# A nanobody against the ribosome-associated translation inhibitor RaiA

The target, RaiA from Christiangramia (possibly one domain of it): MLAQIQFVKIPTSEALTTYTQNKLKKLTDRFEMINSIDVYFKLENDPGGTGKICEIECSIPGTKVFAATSQHYYEHAVKIALAEIEKQLKKRKAVMMAH

The starting nanobody, numbered sequentially along the chain: QVQLVESGGGSVQAGGSLRLSCAASGQISRIMMFGWFRQAPGKEREGVAALPRLSGSTYYADSVKGRFTVSLDNAKNTVYLQMNSLKPEDTALYYCAAAEIANSDPLDPDYYDYWGQGTQVTVSA

A model of the two together, with the target as the first chain:
């Protein structure tokens, strides 16, 4: 299983990388059909205080699932994006099991 | 909050074209996906086209692929739907929508948080 984390046009963060890797491990432990996960961190300036973007693309047999969100903090964006990925994975796992 | 206002609807003959506009205002950075939906009388609201506010793939319903094009002008925060080769079956109330969370099912109205008032498109035979 391959997981990659990229910081798109922003400085890298070892703390955010470690946080995200721990969350990804929990996901992959629950969903064995995952082939790979790509995570992208982006920033958009926003006077309202959001703009910390997390995008997650998760490859499974036959397709990919995707989630993206913009929050006040990257860690929150990770949690929200992974919750949406998990929702999609549960739906796809159910379809696979239905024959 | 985010507000969406559609314009550009009207009546055209089959084979004609219309361009719908959706002006977005408010906290635009909260939005990850824009979508166009339509609802004909007596039918369920259905997804027509969608695109991410940032970079990414566009999506189209099979019934409109090759005829409709969705686009975004980031400078004006305006989403467009160019509708070509219109058919009577395209007659509907067209809605602009926006979502705070983008996902792999962008034509599902249940994932959209903000909705415009709708603009009528009528295509005569």
């Amino acid at each position: 299983m391959l997981a990659q984390i990229q910081f798109v046009k922003i400085p890298t963060s070892e703390a955010l990388t470690t946080y995200t890797q721990n969350k990804l491990k929990k996901l992959t432990d629950r969903f064995e059909m995952i082939n790979s996960i790509d995570v992208y961190f982006k920033l958009e300036n926003d006077p309202g205080g959001t703009g910390k973007i997390c995008e997650i693309e998760c490859s499974i047999p036959g397709t990919k699932v995707f989630a993206a969100t913009s929050q006040h903090y990257y860690e929150h964006a990770v949690k929200i994006a992974l919750a949406e990925i998990e929702k999609q994975l549960k739906k796809r796992k159910a379809v696979m099991m239905a024959h | 909050q985010v507000q969406l206002v559609e314009s550009g609807g009207g009546s055209v003959q089959a084979g004609g074209s219309l361009r719908l506009s959706c002006a977005a205002s408010g906290q635009i950075s909260r939005i990850m996906m824009f979508g166009w939906f339509r609802q004909a009388p007596g039918k369920e609201r259905e997804g027509v086209a969608a695109l991410p506010r940032l970079s990414g793939s566009t999506y189209y319903a099979d019934s409109v692929k090759g005829r409709f094009t969705v686009s975004l002008d980031n400078a004006k925060n305006t989403v467009y739907l160019q509708m070509n080769s219109l058919k009577p079956e395209d007659t509907a109330l067209y809605y602009c929508a926006a979502a705070e969370i983008a996902n792999s099912d962008p034509l599902d109205p249940d994932y959209y948080d903000y909705w415009g008032q709708g603009t009528q498109v009528t295509v005569s035979a």

Every structure and every effect on binding described here was computed rather than measured.

## The target's loop and strands

We began with S29F+S104L. In CDR1, Ser29 hydrogen-bonded to the target's Asp46, Thr50 and Ser70; in CDR3, Ser104 bonded to its Gln88 and Phe66 backbone. Our calculations indicated that the pair disfavored complex formation. Phe29 lay against the target's Glu44, Asp46 and Pro47, and Leu104 against Lys64 through Phe66, but that packing apparently did not repay the lost hydrogen bonds.

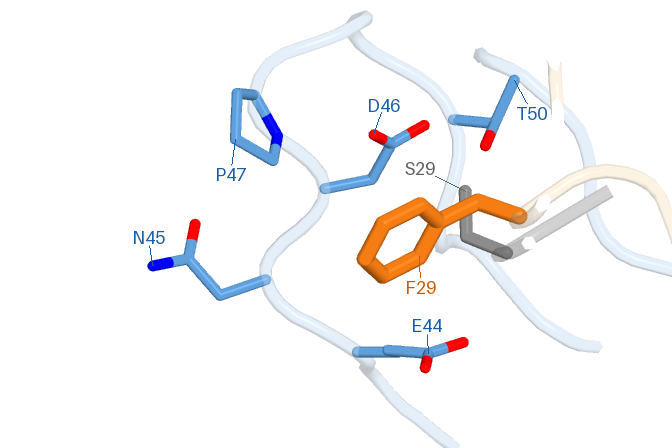
S29F near target Glu44, Asp46, Pro47 and Thr50, with the old side chain gray, the new one orange and the target's residues blue. Each close-up shows one of several predicted models, with close polar atoms joined by dashes; a bond that most other predictions lack is treated as absent in the text.

R53W+S104T changed the same serine along with CDR2's Arg53, which formed a salt bridge with the target's Glu44. The binder ended up with far worse predicted binding. It could not be placed reliably, so any explanation was tentative, though tryptophan could not supply arginine's charge.

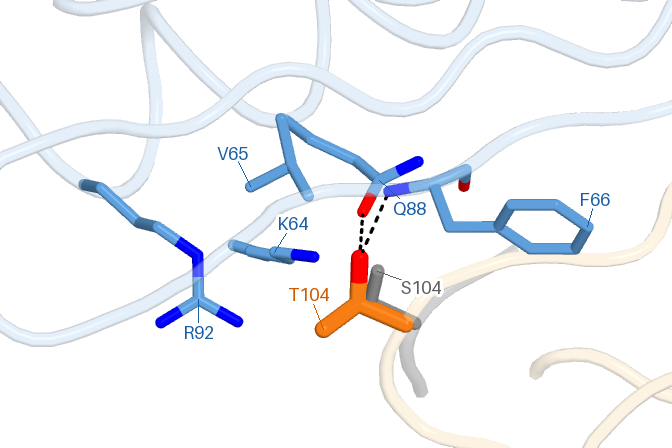
S104T near target Lys64, Val65, Phe66 and Gln88.

I101Q+S104D again replaced Ser104, together with Ile101, which rested on Ile80 and Glu84 of the target's helix. This was a large predicted loss for binding. No dependable complex emerged; giving up a hydrophobic contact and putting a charge beside the target's backbone were both plausible costs.

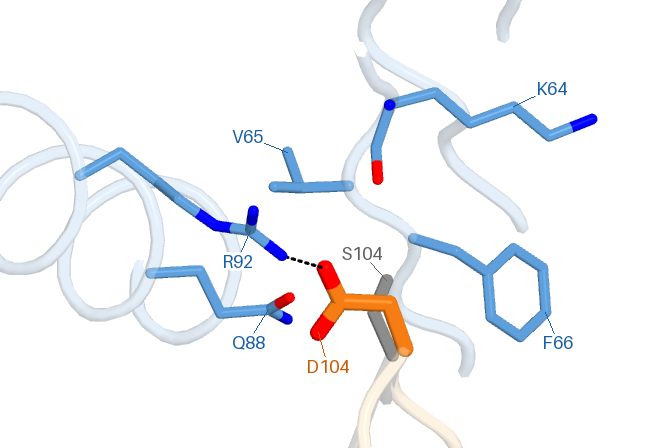
S104D near target Lys64, Val65, Phe66 and Gln88.

In S57E+E100R, Ser57 had no lasting contact and Glu100 only grazed the target's Ala68 and Thr69. The mutant was likely a wash. The new side chains were equally uninvolved, which probably explained the tolerance for changed charges. The starting design remained the current lead.

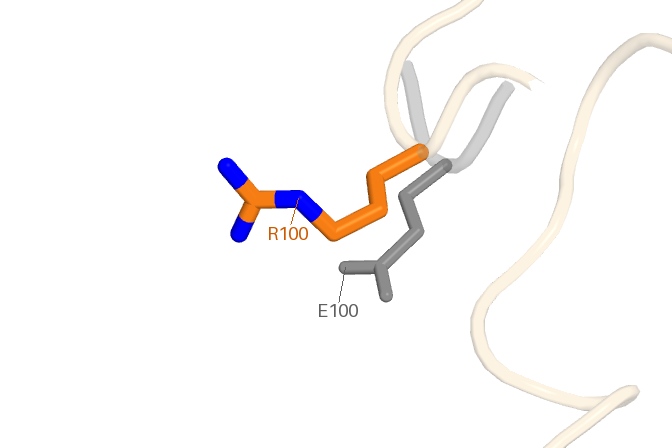
E100R, with no target residue close enough to be drawn.

## CDR3 between helix and strand

P106T+Y111R replaced a proline with no regular contact and a tyrosine lying against the target's Lys87. Our calculations indicated that it favored complex formation, and it became the current lead. Arg111 formed a salt bridge with the target's Glu84, plausibly outweighing its closeness to the positive Lys87 and the loss of Asn103's hydrogen bond to Glu84. Thr106 brushed the target's Phe66, which the binder's Met33 and Tyr59 now also met. Either substitution could have contributed.

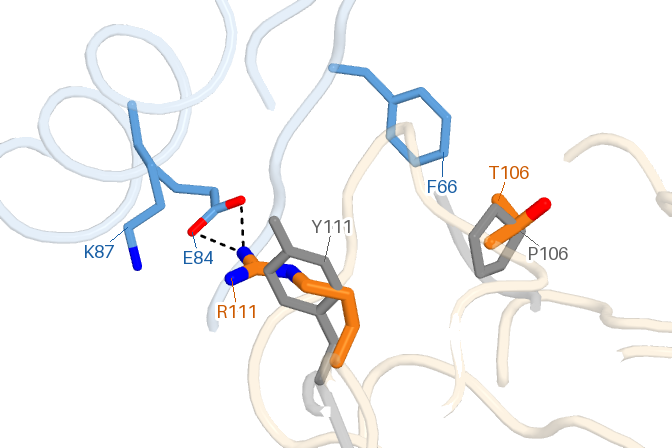
Y111R and P106T near target Phe66, Glu84 and Lys87.

E100Q+A102L altered the peripheral Glu100 and also Ala102, which sat against the target's Ala68 and shared a backbone hydrogen bond with it. Predicted binding ended up worse. Leu102 kept that bond and reached the target's Phe66, but the binder's Met33 lost contact with that ring, so extra bulk may have displaced other packing.

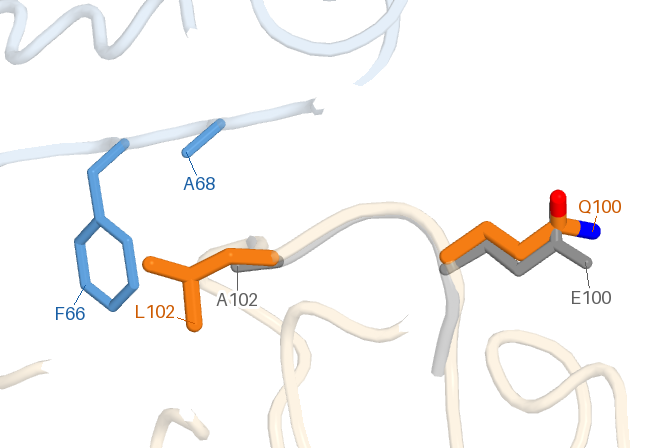
A102L and E100Q near target Phe66 and Ala68.

S29Q+N103T replaced the serine bonded to the target's Asp46 and Thr50 and an asparagine resting on its Glu84. This was a predicted gain for binding, and both substitutions were carried forward. Gln29 packed against the target's Glu44 and Asp46, while Thr103 hydrogen-bonded to Glu84 and Gln88. A hydroxyl linking two helix side chains may have offset the loss of Ser29's bonds and some packing on Phe66.

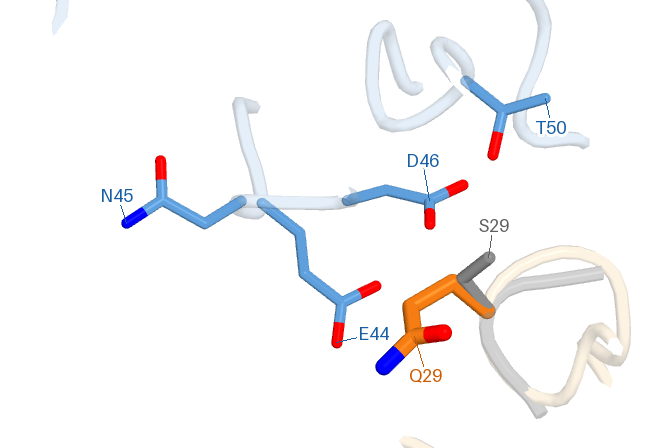
S29Q near target Glu44, Asn45, Asp46 and Thr50.

R30T+A102Y changed Arg30, which skimmed the target's Thr50 and His72, and Ala102, still paired with its Ala68. The mutant was likely a setback. Thr30 made no lasting contact, while Tyr102 kept the backbone bond and added packing on the target's Phe66. The contacts did not clearly explain the decline.

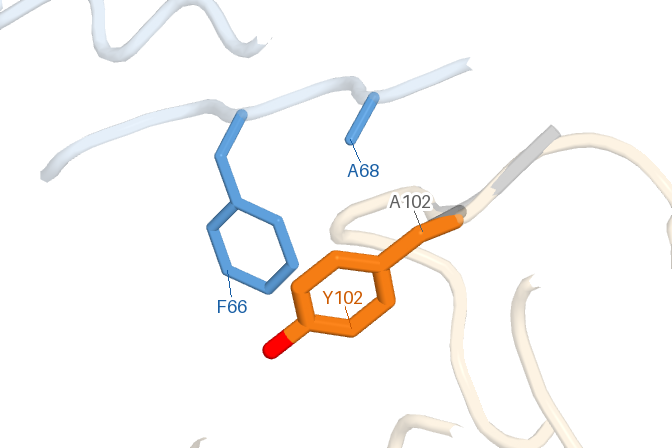
A102Y near target Phe66 and Ala68.

## The region around Phe66, Gln88 and Lys91

In P52L+D105E, CDR2's Pro52 had no stable partner, while Asp105 formed a salt bridge with the target's Lys91 but lay near its negative Glu84. Our calculations indicated that the pair favored complex formation, making it the current lead. Leu52 packed against the target's Phe66. The longer Glu105 kept the bridge, rested on Gln88 and no longer crowded Glu84. The binder's Leu54 also met the target's Ile53, and Glu100 gained a backbone hydrogen bond to the target's Thr69. Added packing and reduced repulsion were both plausible reasons.

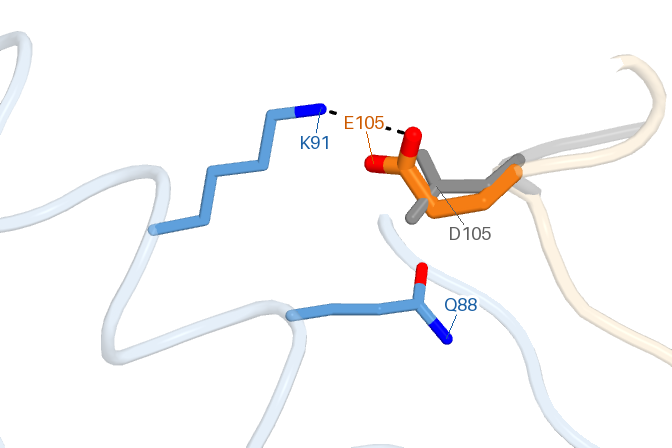
D105E near target Gln88 and Lys91.

R53Y+T103Y replaced the arginine paired with the target's Glu44 and the threonine bonded to its Glu84 and Gln88. The binder ended up far worse in predicted binding. Its position was too uncertain to read contacts from, though a lost charge and a bulky ring against the helix were reasonable suspects.

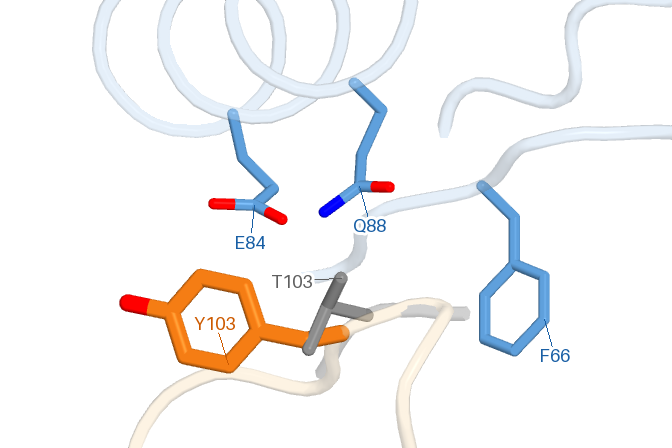
T103Y near target Phe66, Glu84 and Gln88.

L52S+E105L changed the leucine on the target's Phe66 and the glutamate bridging to its Lys91. This was a predicted loss for binding. Ser52 lost the contact, and Leu105 lay against the target's Gln88 and Lys91 without any charge to pair, suggesting that packing at 52, charge at 105 or both had mattered.

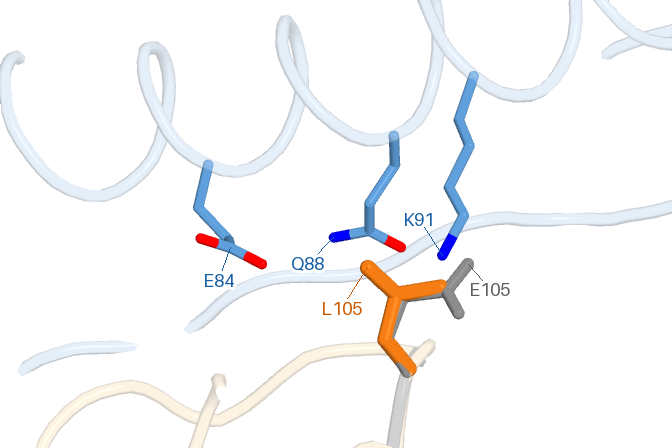
E105L near target Glu84, Gln88 and Lys91.

A102I+R111H replaced the alanine against the target's Ala68 and the arginine bridging to its Glu84. The mutant was likely a major setback. Ile102 reached the target's Phe66, but Leu52 lost its hold there and Met32 left Ala68. His111 offered Glu84 only a hydrogen bond. Crowding at the strand and a missing salt bridge may have compounded each other.

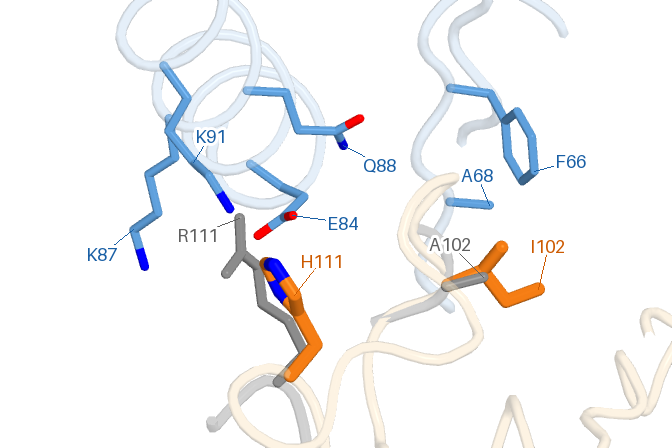
A102I and R111H near target Phe66, Ala68, Glu84 and Lys87.

S104E+R111L changed that arginine again, along with the serine bonded to the target's Gln88 and Phe66 backbone. Our calculations indicated that it strongly disfavored complex formation. Glu104 merely packed against the target's Val65 and Phe66, and Leu111 hardly reached Glu84 or Lys87. Losing two polar anchors was the probable cause.

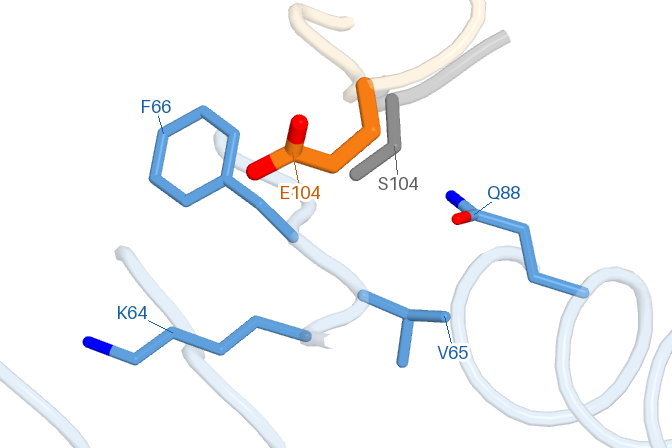
S104E near target Lys64, Val65, Phe66 and Gln88.

In A102S+E105G, the alanine lay against the target's Ala68, and the glutamate against its Gln88 and Lys91. Predicted binding ended up worse. Ser102 traded packing for another hydrogen bond to the Ala68 backbone, while Gly105 lost the salt bridge. The binder's Asp108 took over pairing with Lys91, apparently without making up the difference.

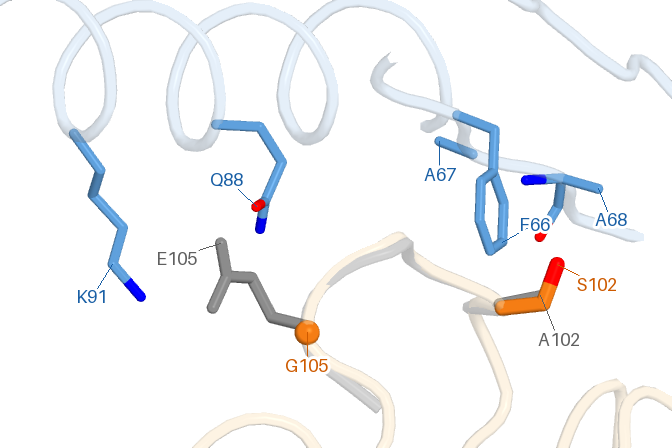
A102S and E105G near target Phe66, Ala68, Gln88 and Lys91.

## The acidic residues Glu44, Asp46 and Glu84

R53Y+A102V replaced the binder's partners for the target's Glu44 and Ala68. It was a large predicted loss for binding. Tyr53 found no lasting contact, and although Val102 reached the target's Phe66, Met32 slipped off Ala68. Every aromatic replacement of Arg53 had come with a steep decline, pointing to its salt bridge, although none was tested alone.

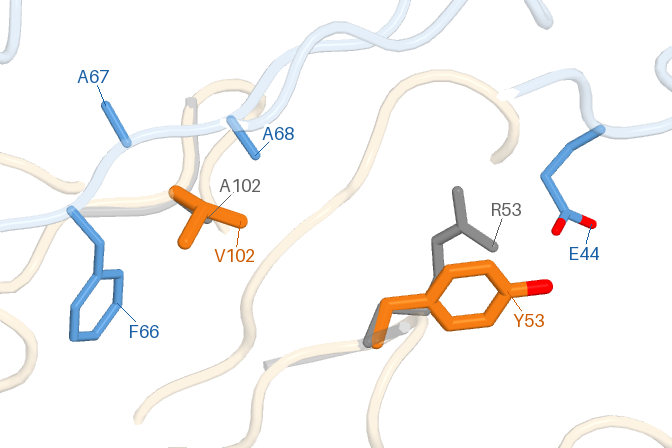
A102V and R53Y near target Glu44, Phe66 and Ala68.

Q29S+E105G restored the original serine where glutamine rested on the target's Asp46, and removed the glutamate paired with its Lys91. The mutant was likely a setback. Ser29 regained a hydrogen bond to Asp46, but Gly105 scarcely reached the target's Gln88. The missing bridge was a plausible cost shared by both Gly105 mutants.

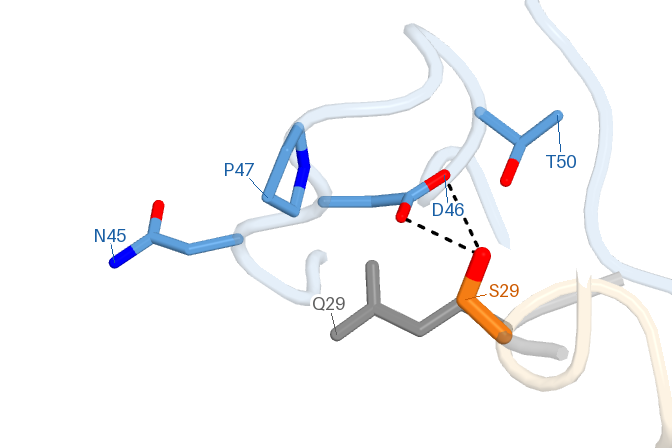
Q29S near target Asn45, Asp46, Pro47 and Thr50.

Q29S+R111E combined the same reversion with a charge reversal at the arginine paired with the target's Glu84. Our calculations indicated that it disfavored complex formation. Ser29 again bonded to the target's Asp46, and Glu111 formed a salt bridge with Lys87 but sat close to Glu84. Of those two helix residues, Glu84 seemed the more rewarding partner.

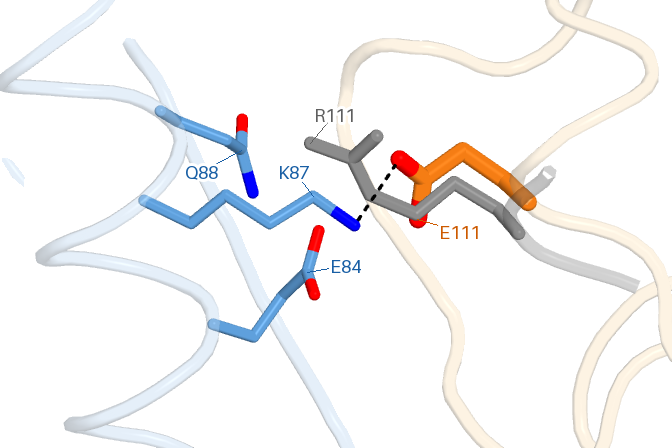
R111E near target Glu84, Lys87 and Gln88.

## The hydrophobic contacts at Ile80 and Ile53

E100Y+I101F replaced Glu100, whose backbone bonded to the target's Thr69, and Ile101, which packed on its Ile80 and Glu84. The binder ended up with far worse predicted binding. Tyr100 lost that bond, and Phe101 met Thr69 and Glu84 but left Ile80. The rings may have shifted CDR3, since Glu105 and Arg111 both moved near like charges on the target.

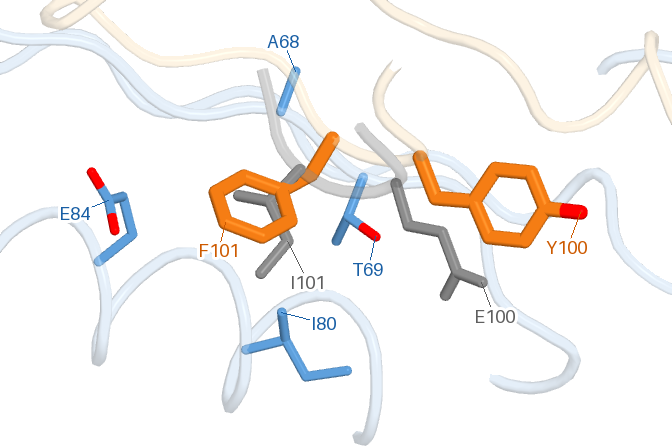
I101F and E100Y near target Ala68, Thr69, Ile80 and Glu84.

L54M+R111L changed the leucine on the target's Ile53 and the arginine on its Glu84. This was a predicted loss for binding. Met54 preserved its contact while Leu111 had no stable partner, so the lost salt bridge was the likelier cause.

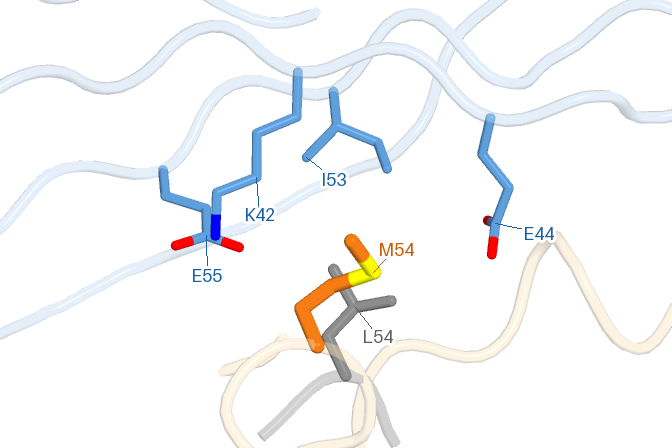
L54M near target Lys42, Glu44, Ile53 and Glu55.

## What the target wanted

The best design carried S29Q+P52L+N103T+D105E+P106T+Y111R. It had a confidently modelled interface and was predicted to bind far better than the starting nanobody.

Its sequence: QVQLVESGGGSVQAGGSLRLSCAASGQIQRIMMFGWFRQAPGKEREGVAALLRLSGSTYYADSVKGRFTVSLDNAKNTVYLQMNSLKPEDTALYYCAAAEIATSETLDPDRYDYWGQGTQVTVSA

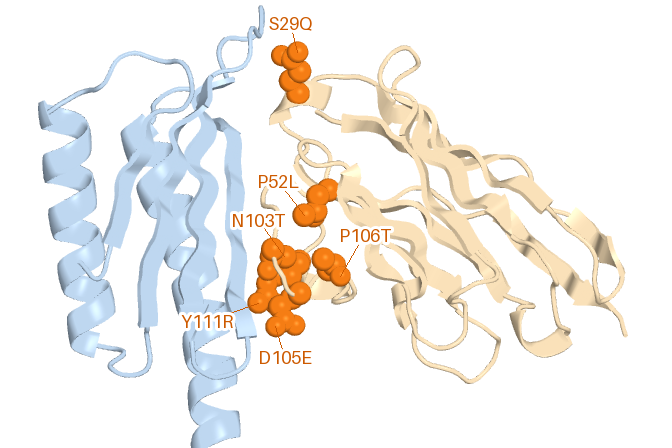
The whole final complex, with the target pale blue, the binder pale orange and the side chains that differ from the start as orange spheres.

Because substitutions always came in pairs, preferences at single positions remained inferences. The predictions favored three salt bridges: binder Arg53 to target Glu44, Arg111 to Glu84, and Glu105 to Lys91. Between them, CDR3 did best with compact side chains. Ala102 and Ser104 paired with the target's backbone at Ala68 and Phe66, while the hydroxyl of Thr103 engaged Glu84 and Gln88.

The favored packing put the binder's aliphatic Ile101, Leu52 and Leu54 on the target's Ile80, Phe66 and Ile53, respectively, with Met32 on Ala68 and Thr69 and Gln29 on Asp46. The predictions argued against removing the paired charges, enlarging Ala102, replacing Ser104, or putting aromatic rings at binder positions 53, 101 and 103.